# Mutating a nanobody against a PilZ domain-containing protein

The target is a PilZ domain-containing protein from unclassified Elusimicrobiota.

Target sequence: MSPSRDKEYLPVSIRISMEESPFWGRIMAISPEKVELLSQFEFKKDKMLALEFELCGEKLEDIRGVVAAVLKDACGYFHYSLNLSDHNQQKALLEKILRLTAKT

Starting nanobody, numbered sequentially rather than by an antibody scheme: EVQLVESGGGLVQAGGSLRLFCAASGFTYDNPSSAWLRQAPGKRREWVALIFRNGITEYADSVKDRFTISRDNAKNTVSLQMNSLKPEDTAIYFCARVDFLPGVLWGQGTQVTVSS

Predicted complex (target, then binder):
């Protein structure tokens, strides 16, 4: 019997450079302008991260955000707030969110 | 619990104007990205106007220069001014507010009918 999860999240692949293997994390919240991210890997404030994840069965690639804030919890996991400032990206993300969440 | 309520729909002659309003109950001080969408009979729901947290706006080609989305943060409302209306604009109009997934709020819709 699998344990219940306390909170919904999206698994995410995190890339800081094309030359390195990606890191892993969890998207805890997302909007066109901001991502709340959880990871055991340390990224510096102001670092540009490229995200790849699936939303409602559709793959989103190269979603770029900058680390605006970081907090390390008691278990050693890092909690990030990422700012997504590119307008074309915000528009594309908003369009997909609206399409994927429209029920009728 | 926050809910969105659309108003301002109705019947209008072609060439006329109409203004839609979207109000959020449970008032907040935030101004999230918001959208107006429409669904004509037998068609998919499609966005027509977007307004982003920073106030930038975008419009579908079919309504550009005729529709204007605006936000009144003091009243926690988003509105859609629709000018030079055409029969093809006939649809149910929905507003949506996007904060954080899974937190997309949708209104129940308001009918706009444009007679020729």
């Amino acid at each position: 019997m699998s344990p219940s999860r306390d909170k919904e999240y999206l698994p995410v692949s995190i890339r800081i450079s094309m030359e390195e293997s990606p890191f892993w994390g969890r998207i805890m919240a997302i909007s066109p302008e901001k991502v709340e991210l959880l990871s055991q890997f340390e990224f510096k404030k102001d670092k540009m991260l490229a995200l790849e994840f699936e939303l409602c069965g559709e793959k989103l690639e190269d979603i770029r955000g900058v680390v605006a804030a970081v907090l390390k919890d008691a278990c050693g996991y890092f909690h990030y707030s990422l700012n997504l400032s590119d307008h074309n990206q915000q528009k594309a993300l908003l369009e997909k969110i609206l399409r994927l969440t429209a029920k009728t | 619990e926050v809910q969105l309520v659309e108003s301002g729909g109705g019947l209008v002659q072609a060439g006329g104007s109409l203004r839609l309003f979207c109000a959020a109950s449970g008032f907040t001080y935030d101004n999230p990205s918001s959208a107006w969408l429409r669904q004509a009979p037998g068609k998919r729901r499609e966005w027509v106007a977007l307004i982003f947290r920073n106030g930038i706006t975008e419009y579908a080609d079919s309504v550009k220069d005729r529709f204007t989305i605006s936000r009144d943060n003091a009243k926690n409302t988003v509105s859609l001014q629709m000018n030079s209306l055409k029969p093809e604009d006939t649809a149910i109009y929905f507003c949506a507010r996007v904060d954080f997934l899974p937190g997309v709020l949708w209104g129940q819709g308001t009918q706009v009918t444009v007679s020729s």

Every structure and outcome here is a computed prediction, and none has been checked by experiment.

1. When tryptophan in place of the binder's Phe52 and threonine in place of Asp99 are introduced, the predicted complex is much weaker. In the starting design, which remains the running best, Phe52 in CDR2 lies against the target's helical His87, Gln90, Lys91 and Leu94, while Asp99 in CDR3 makes a backbone hydrogen bond to target Ser31. The mutant has no reliable docked structure. Tryptophan may be too bulky here, but either mutation could be responsible.

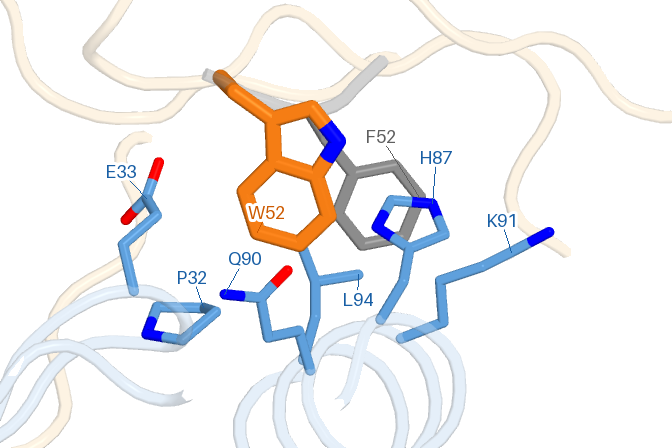
Tryptophan in place of Phe52 near target His87, Gln90, Lys91 and Leu94, with the old side chain gray, the new one orange and target residues blue. Each close-up shows one of several predicted models, with close polar atoms joined by dashes; some don't hold up in repeat predictions, and the text doesn't count them.

2. The predicted effect of phenylalanine in place of the binder's Ile56 and arginine in place of Asp99 is a reduction in binding. Phe56 in CDR2 meets target His87, as isoleucine did. Arg99 touches target Ser31 without the old hydrogen bond, and nearby binder Leu101 loses its packing against target Ile30 and Leu55. That loosening of CDR3 might contribute.

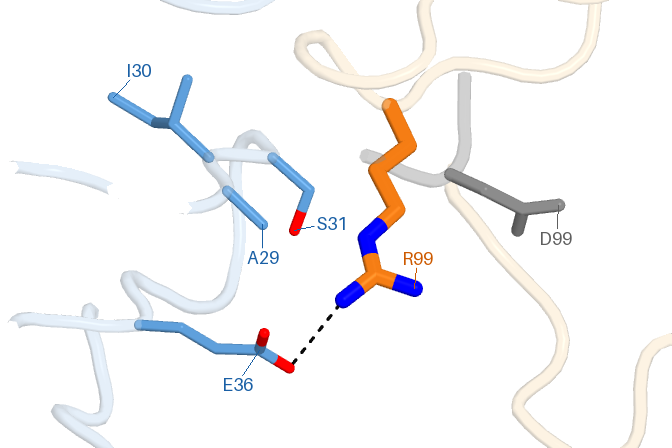
Arginine in place of Asp99, with target Ala29, Ile30, Ser31 and Glu36.

3. With isoleucine in place of Phe52 and phenylalanine in place of Leu101, the binder is expected to grip the target far more loosely than the running best does. Ile52 no longer reaches target His87, and binder Trp47 loses contact with target Lys91. Phe101 in CDR3 keeps leucine's contacts and adds target Thr101. Suspicion therefore falls on losing the flat ring at 52, though neither mutation is tested alone.

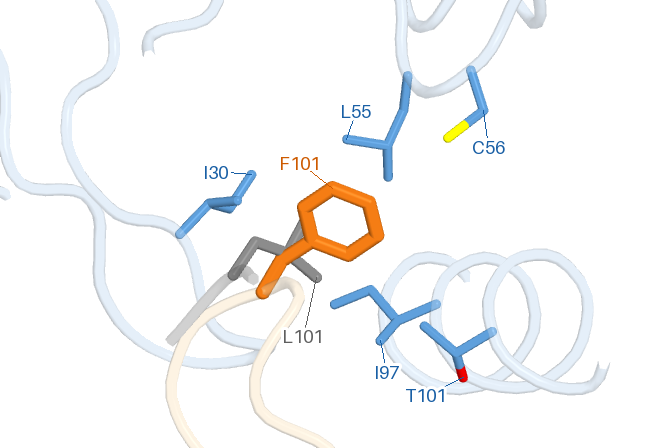
Phenylalanine in place of Leu101, with target Ile30, Leu55, Ile97 and Thr101.

4. When lysine in place of the binder's Ser33 and isoleucine in place of Val98 are introduced, the modelled complex is much weaker. Ser33 in CDR1 hydrogen-bonds to target Glu33 and touches Leu94, while Val98 in CDR3 fits against target Pro32, Leu94 and Ile97. The mutant cannot be placed with confidence. Both replacements are larger, so crowding around target Leu94 is a plausible cause.

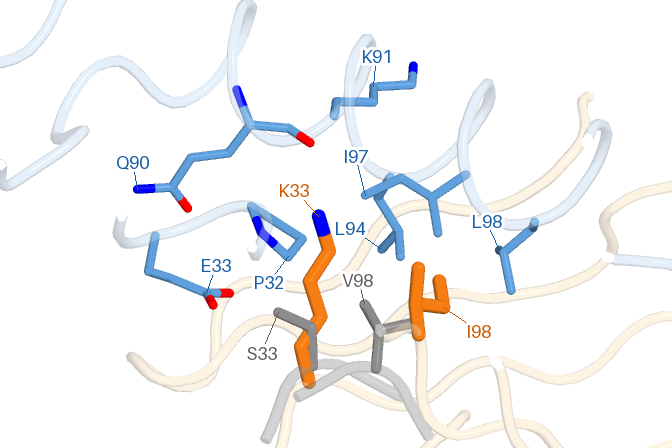
Isoleucine in place of Val98 and lysine in place of Ser33, overlaid on the earlier pose near target Pro32, Glu33, Leu94 and Ile97.

5. The computed effect of tyrosine in place of the binder's Ala35 is a large reduction in binding. The methyl group of this CDR1 alanine rests on target Leu98, and with tyrosine no dependable binding arrangement emerges. As the only mutation, it accounts for the loss, probably because an aromatic ring cannot fit where the target's helix comes so close.

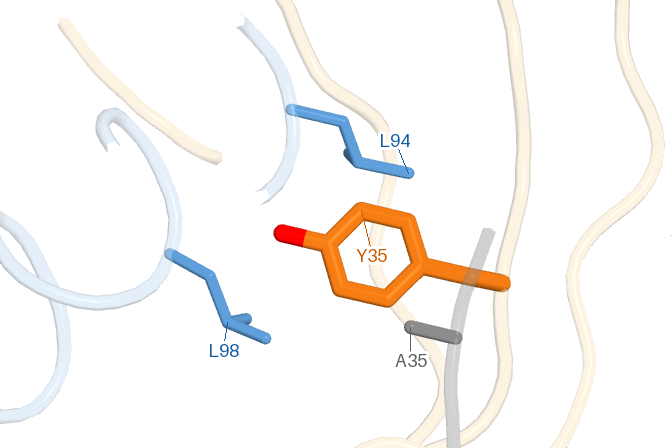
Tyrosine in place of Ala35, with target Leu94 and Leu98.

6. Given leucine in place of Ile56 and tyrosine in place of Val104, the binder is predicted to hold the target far more loosely than the running best does. Ile56 contacts target His87, and Val104 in CDR3 contacts target Thr101. The mutant's position on the target is uncertain. Tyrosine adds bulk whereas leucine only moves a branch, making 104 the likelier, but unproven, culprit.

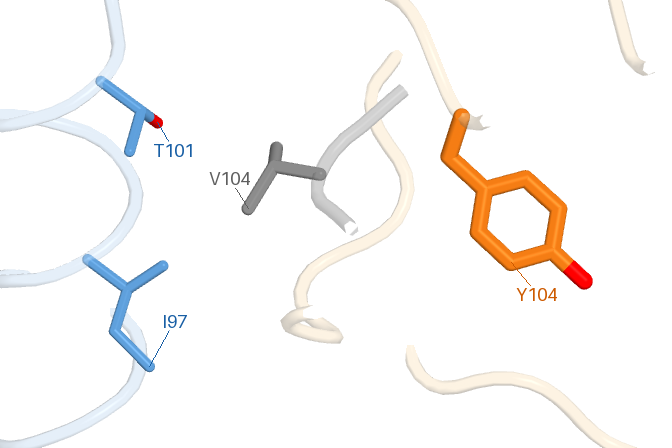
Tyrosine in place of Val104, overlaid on the earlier pose beside target Ile97 and Thr101.

7. When leucine in place of the binder's Arg53 and arginine in place of Asp99 are introduced, the predicted complex is essentially no different. Leu53 in CDR2 still touches target Glu33 but cannot form arginine's salt bridge, and Arg99 again rests on target Ser31. The salt bridge thus looks dispensable, perhaps because water competes for such charges. Tolerance of Arg99 here also hints that Phe56 hurt mutant 2. The starting design stays the running best.

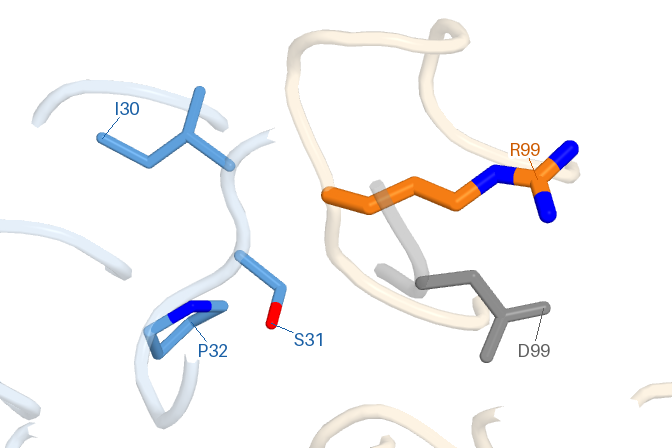
Arginine in place of Asp99, with target Ile30, Ser31 and Pro32.

8. The modelled effect of leucine in place of the binder's Phe52 and arginine in place of Leu101 is a steep reduction in binding. Leu52 retains target Gln90 and Lys91 but loses His87 and Leu94. Arg101 forms a salt bridge with target Glu36, giving up leucine's packing on Ile30, Leu55 and Ile97 and its backbone hydrogen bond to Ile30. A new charge pair apparently cannot repay so much lost hydrophobic contact.

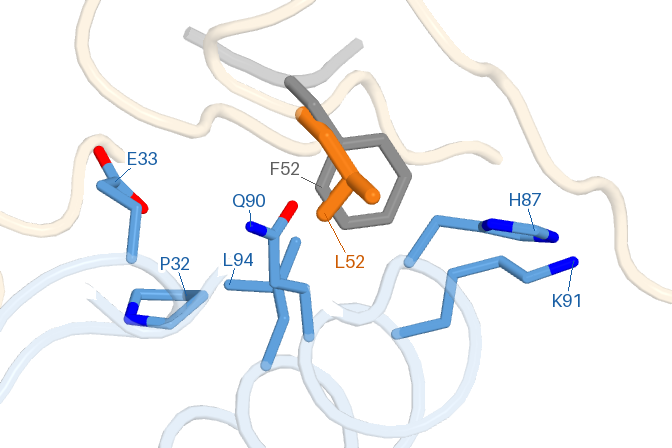
Leucine in place of Phe52, with target His87, Gln90, Lys91 and Leu94.

9. With valine in place of Ala96 and methionine in place of Pro102, both in CDR3, the binder is expected to grip about as tightly as the running best does. Val96 settles against target Leu98, which alanine only grazed. Pro102 brushed target Glu8, and methionine finds no lasting partner. Binder Leu101 loses its hold on target Ile30 and Leu55, so gains and losses may cancel. Neither mutation is kept.

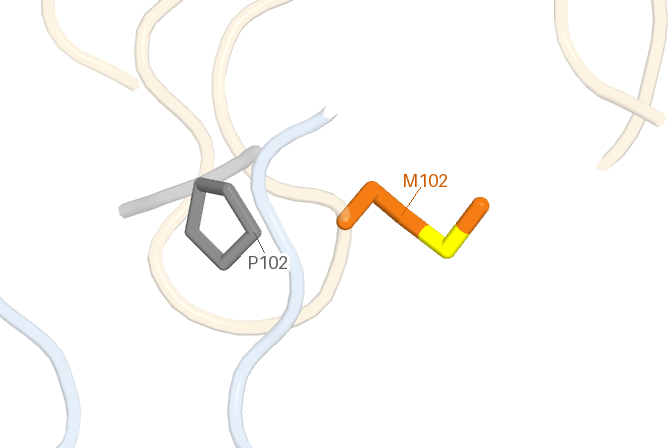
Methionine in place of Pro102, with the old binder overlaid on the new pose and no target residue near enough to draw.

10. When aspartate in place of the binder's Glu58 and valine in place of Leu101 are introduced, the computed complex is weaker. Asp58 in CDR2 keeps the salt bridge to target Lys91 but loses the hydrogen bond to His87. Val101 merely skims target Ala29, leaving Ile30, Leu55 and Ile97 behind. Both side chains are shortened, and lost reach at either could explain the result.

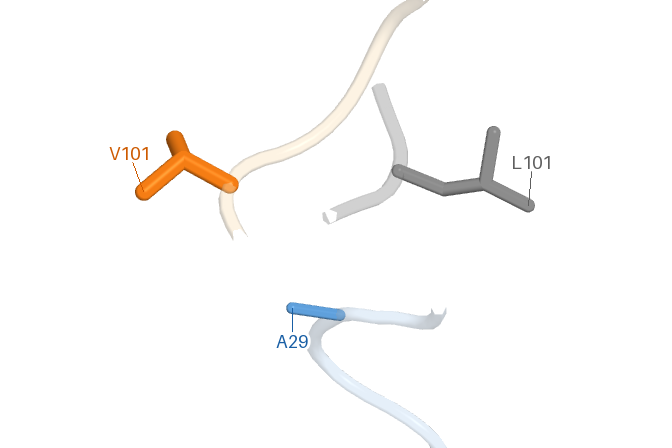
Valine in place of Leu101 near target Ala29, with the old binder overlaid on the new pose.

11. The predicted effect of phenylalanine in place of the binder's Pro102 is an improvement in binding, and this mutant becomes the running best. Proline scarcely touched target Glu8, and the new ring has no persistent contact either. Elsewhere, binder Ser33 gains target Pro32 and binder Val98 gains target Ser31, while binder Leu101 loses target Leu55. The gain belongs to this mutation, but the contacts do not clearly explain it.

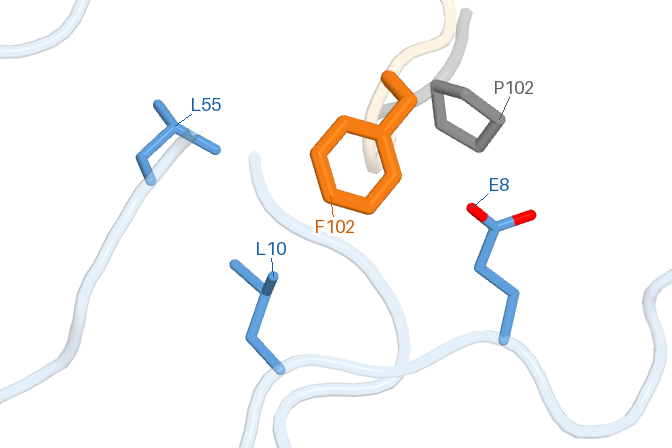
Phenylalanine in place of Pro102, with target Glu8, Leu10 and Leu55.

12. With arginine in place of Ile56 and asparagine in place of Phe100, the binder is predicted to grip about as tightly as the running best does. Arg56 keeps target His87 and adds a hydrogen bond to Gln90. In CDR3, Phe100 lay against target Ala29 and Lys34, whereas asparagine only brushes Ala29, Ile30 and Ser31. Either that ring contributes little or Arg56 offsets its loss. The running best is unchanged.

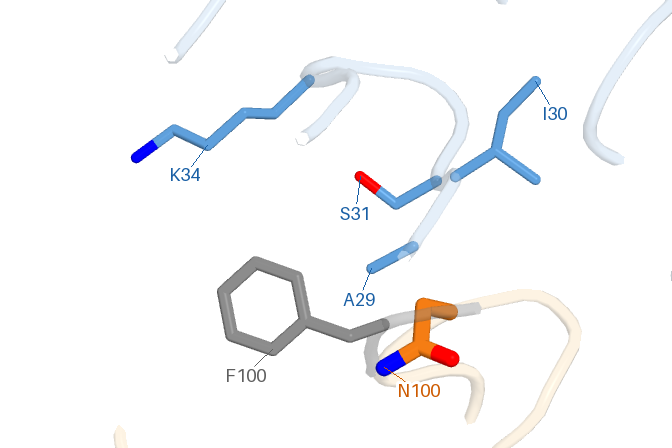
Asparagine in place of Phe100, with target Ala29, Ile30, Ser31 and Lys34.

13. When aspartate in place of the binder's Ser33 and asparagine in place of Phe100 are introduced, the modelled complex is tighter, and both are carried forward. Asp33 keeps serine's contacts with target Pro32 and Leu94, despite sitting near the like charge of target Glu33. Asn100 rests on target Ala29, and binder Leu101 regains target Leu55 and Ile97. Better seating of CDR3 may outweigh the repulsion, but neither mutation can take sole credit.

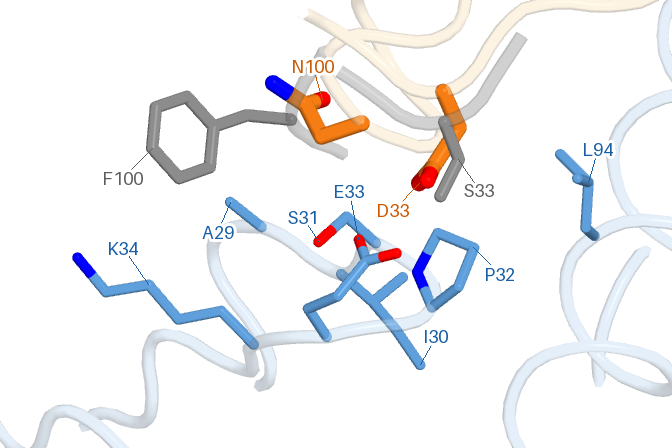
Asparagine in place of Phe100 and aspartate in place of Ser33, with target Ala29, Pro32, Glu33, Lys34 and Leu94.

14. The computed effect of arginine in place of the binder's Ile56, judged against the new running best, is neutral. Arg56 again touches target His87 and hydrogen-bonds to Gln90, but binder Phe52 and Glu58 both lose their contacts with His87. The added bond seems to be a trade rather than a gain, and isoleucine stays.

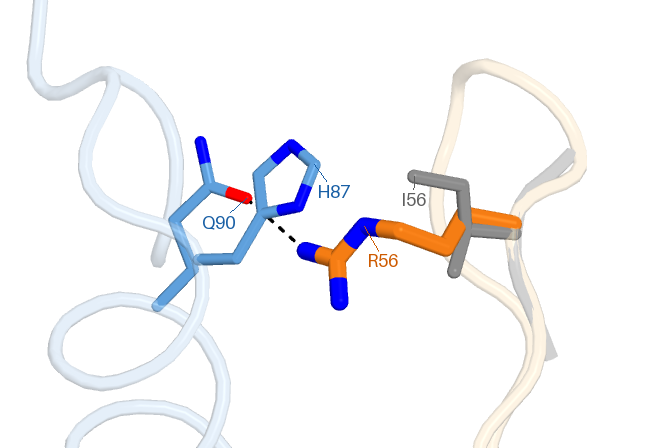
Arginine in place of Ile56, with target His87 and Gln90.

15. Given asparagine in place of Glu58 and tyrosine in place of Phe102, the binder is expected to grip far more loosely than the running best does. Asn58 keeps the hydrogen bond to target His87 but forfeits the salt bridge to Lys91. Phe102 by now nestles against target Glu8, Tyr9, Met28 and Ala29, whereas tyrosine only grazes Glu8 and Leu10. Binder Trp106 also loses its hydrogen bonding to target Thr101. The missing charge, a poorly accommodated hydroxyl, or both may be responsible.

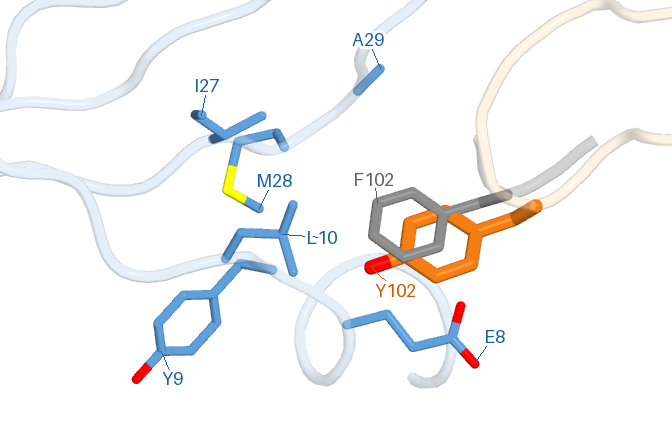
Tyrosine in place of Phe102, with target Glu8, Tyr9, Leu10, Met28 and Ala29.

16. When serine in place of the binder's Asp99 and tyrosine in place of Leu101 are introduced, the predicted complex is tighter, and both are kept. Position 99 hardly touches target Ser31 before or after. Tyr101 preserves the backbone hydrogen bond to target Ile30 and the packing on Leu10, Leu55 and Ile97, while trading side-chain contact with Ile30 for target Thr101. A like-charge approach between binder Arg44 and target Arg99 also disappears. The ring plausibly fills this largely hydrophobic patch better, though serine may contribute.

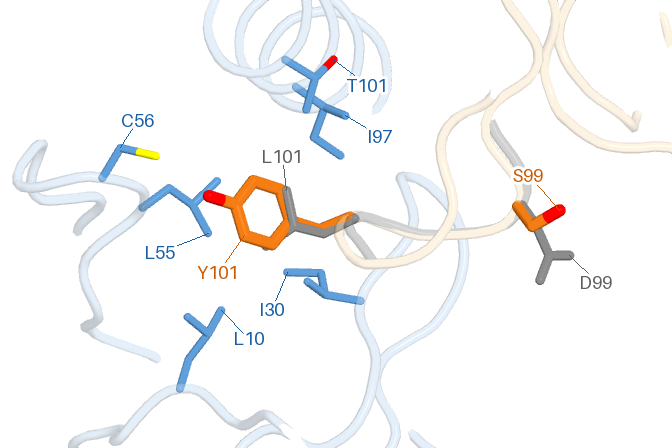
Tyrosine in place of Leu101 and serine in place of Asp99, with target Leu10, Ile30, Leu55, Ile97 and Thr101.

Mutant 16 is the best design overall, with a confidently modelled interface and predicted binding far better than the start. It carries Asp33, Ser99, Asn100, Tyr101 and Phe102.

Final sequence: EVQLVESGGGLVQAGGSLRLFCAASGFTYDNPDSAWLRQAPGKRREWVALIFRNGITEYADSVKDRFTISRDNAKNTVSLQMNSLKPEDTAIYFCARVSNYFGVLWGQGTQVTVSS

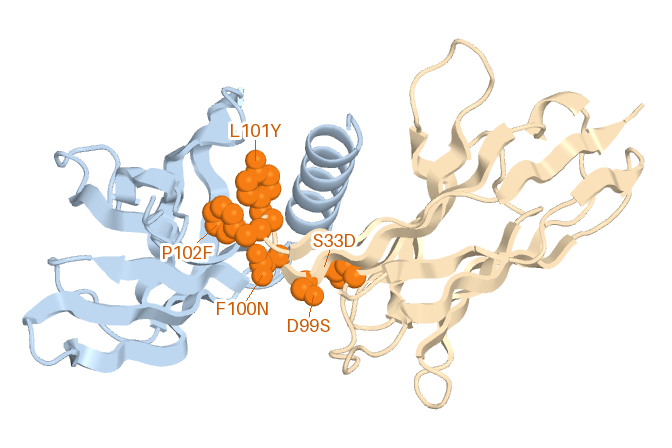
The whole final complex, with the target pale blue, the binder pale orange and side chains that differ from the start as orange spheres.

Along the target's helical face, from His87 to Ala102, the predictions favor keeping the binder's original close fit. That means phenylalanine at 52, a small residue at 35 against target Leu98, and compact valines at 98 and 104. Glutamate at 58 pairs with target Lys91, and framework Trp47 and Trp106, never mutated, hydrogen-bond to target Glu95 and Thr101.

In CDR3, the predictions favor a large, uncharged side chain at 101, with tyrosine in the best design, reaching target Leu10, Leu55 and Ile97 while its backbone pairs with Ile30. They also favor phenylalanine at 102, against target residues 8 to 10, Met28 and Ala29. Small polar residues serve at binder positions 33, 99 and 100, and the salt bridge from binder Arg53 appears optional.

The clearest thing to avoid is a bulky ring at binder position 35. Replacing Phe52 or Glu58, putting valine or arginine at 101, lysine at 33, isoleucine at 98, or tyrosine at 102 or 104 also looks risky, although each of those warnings comes from paired mutations.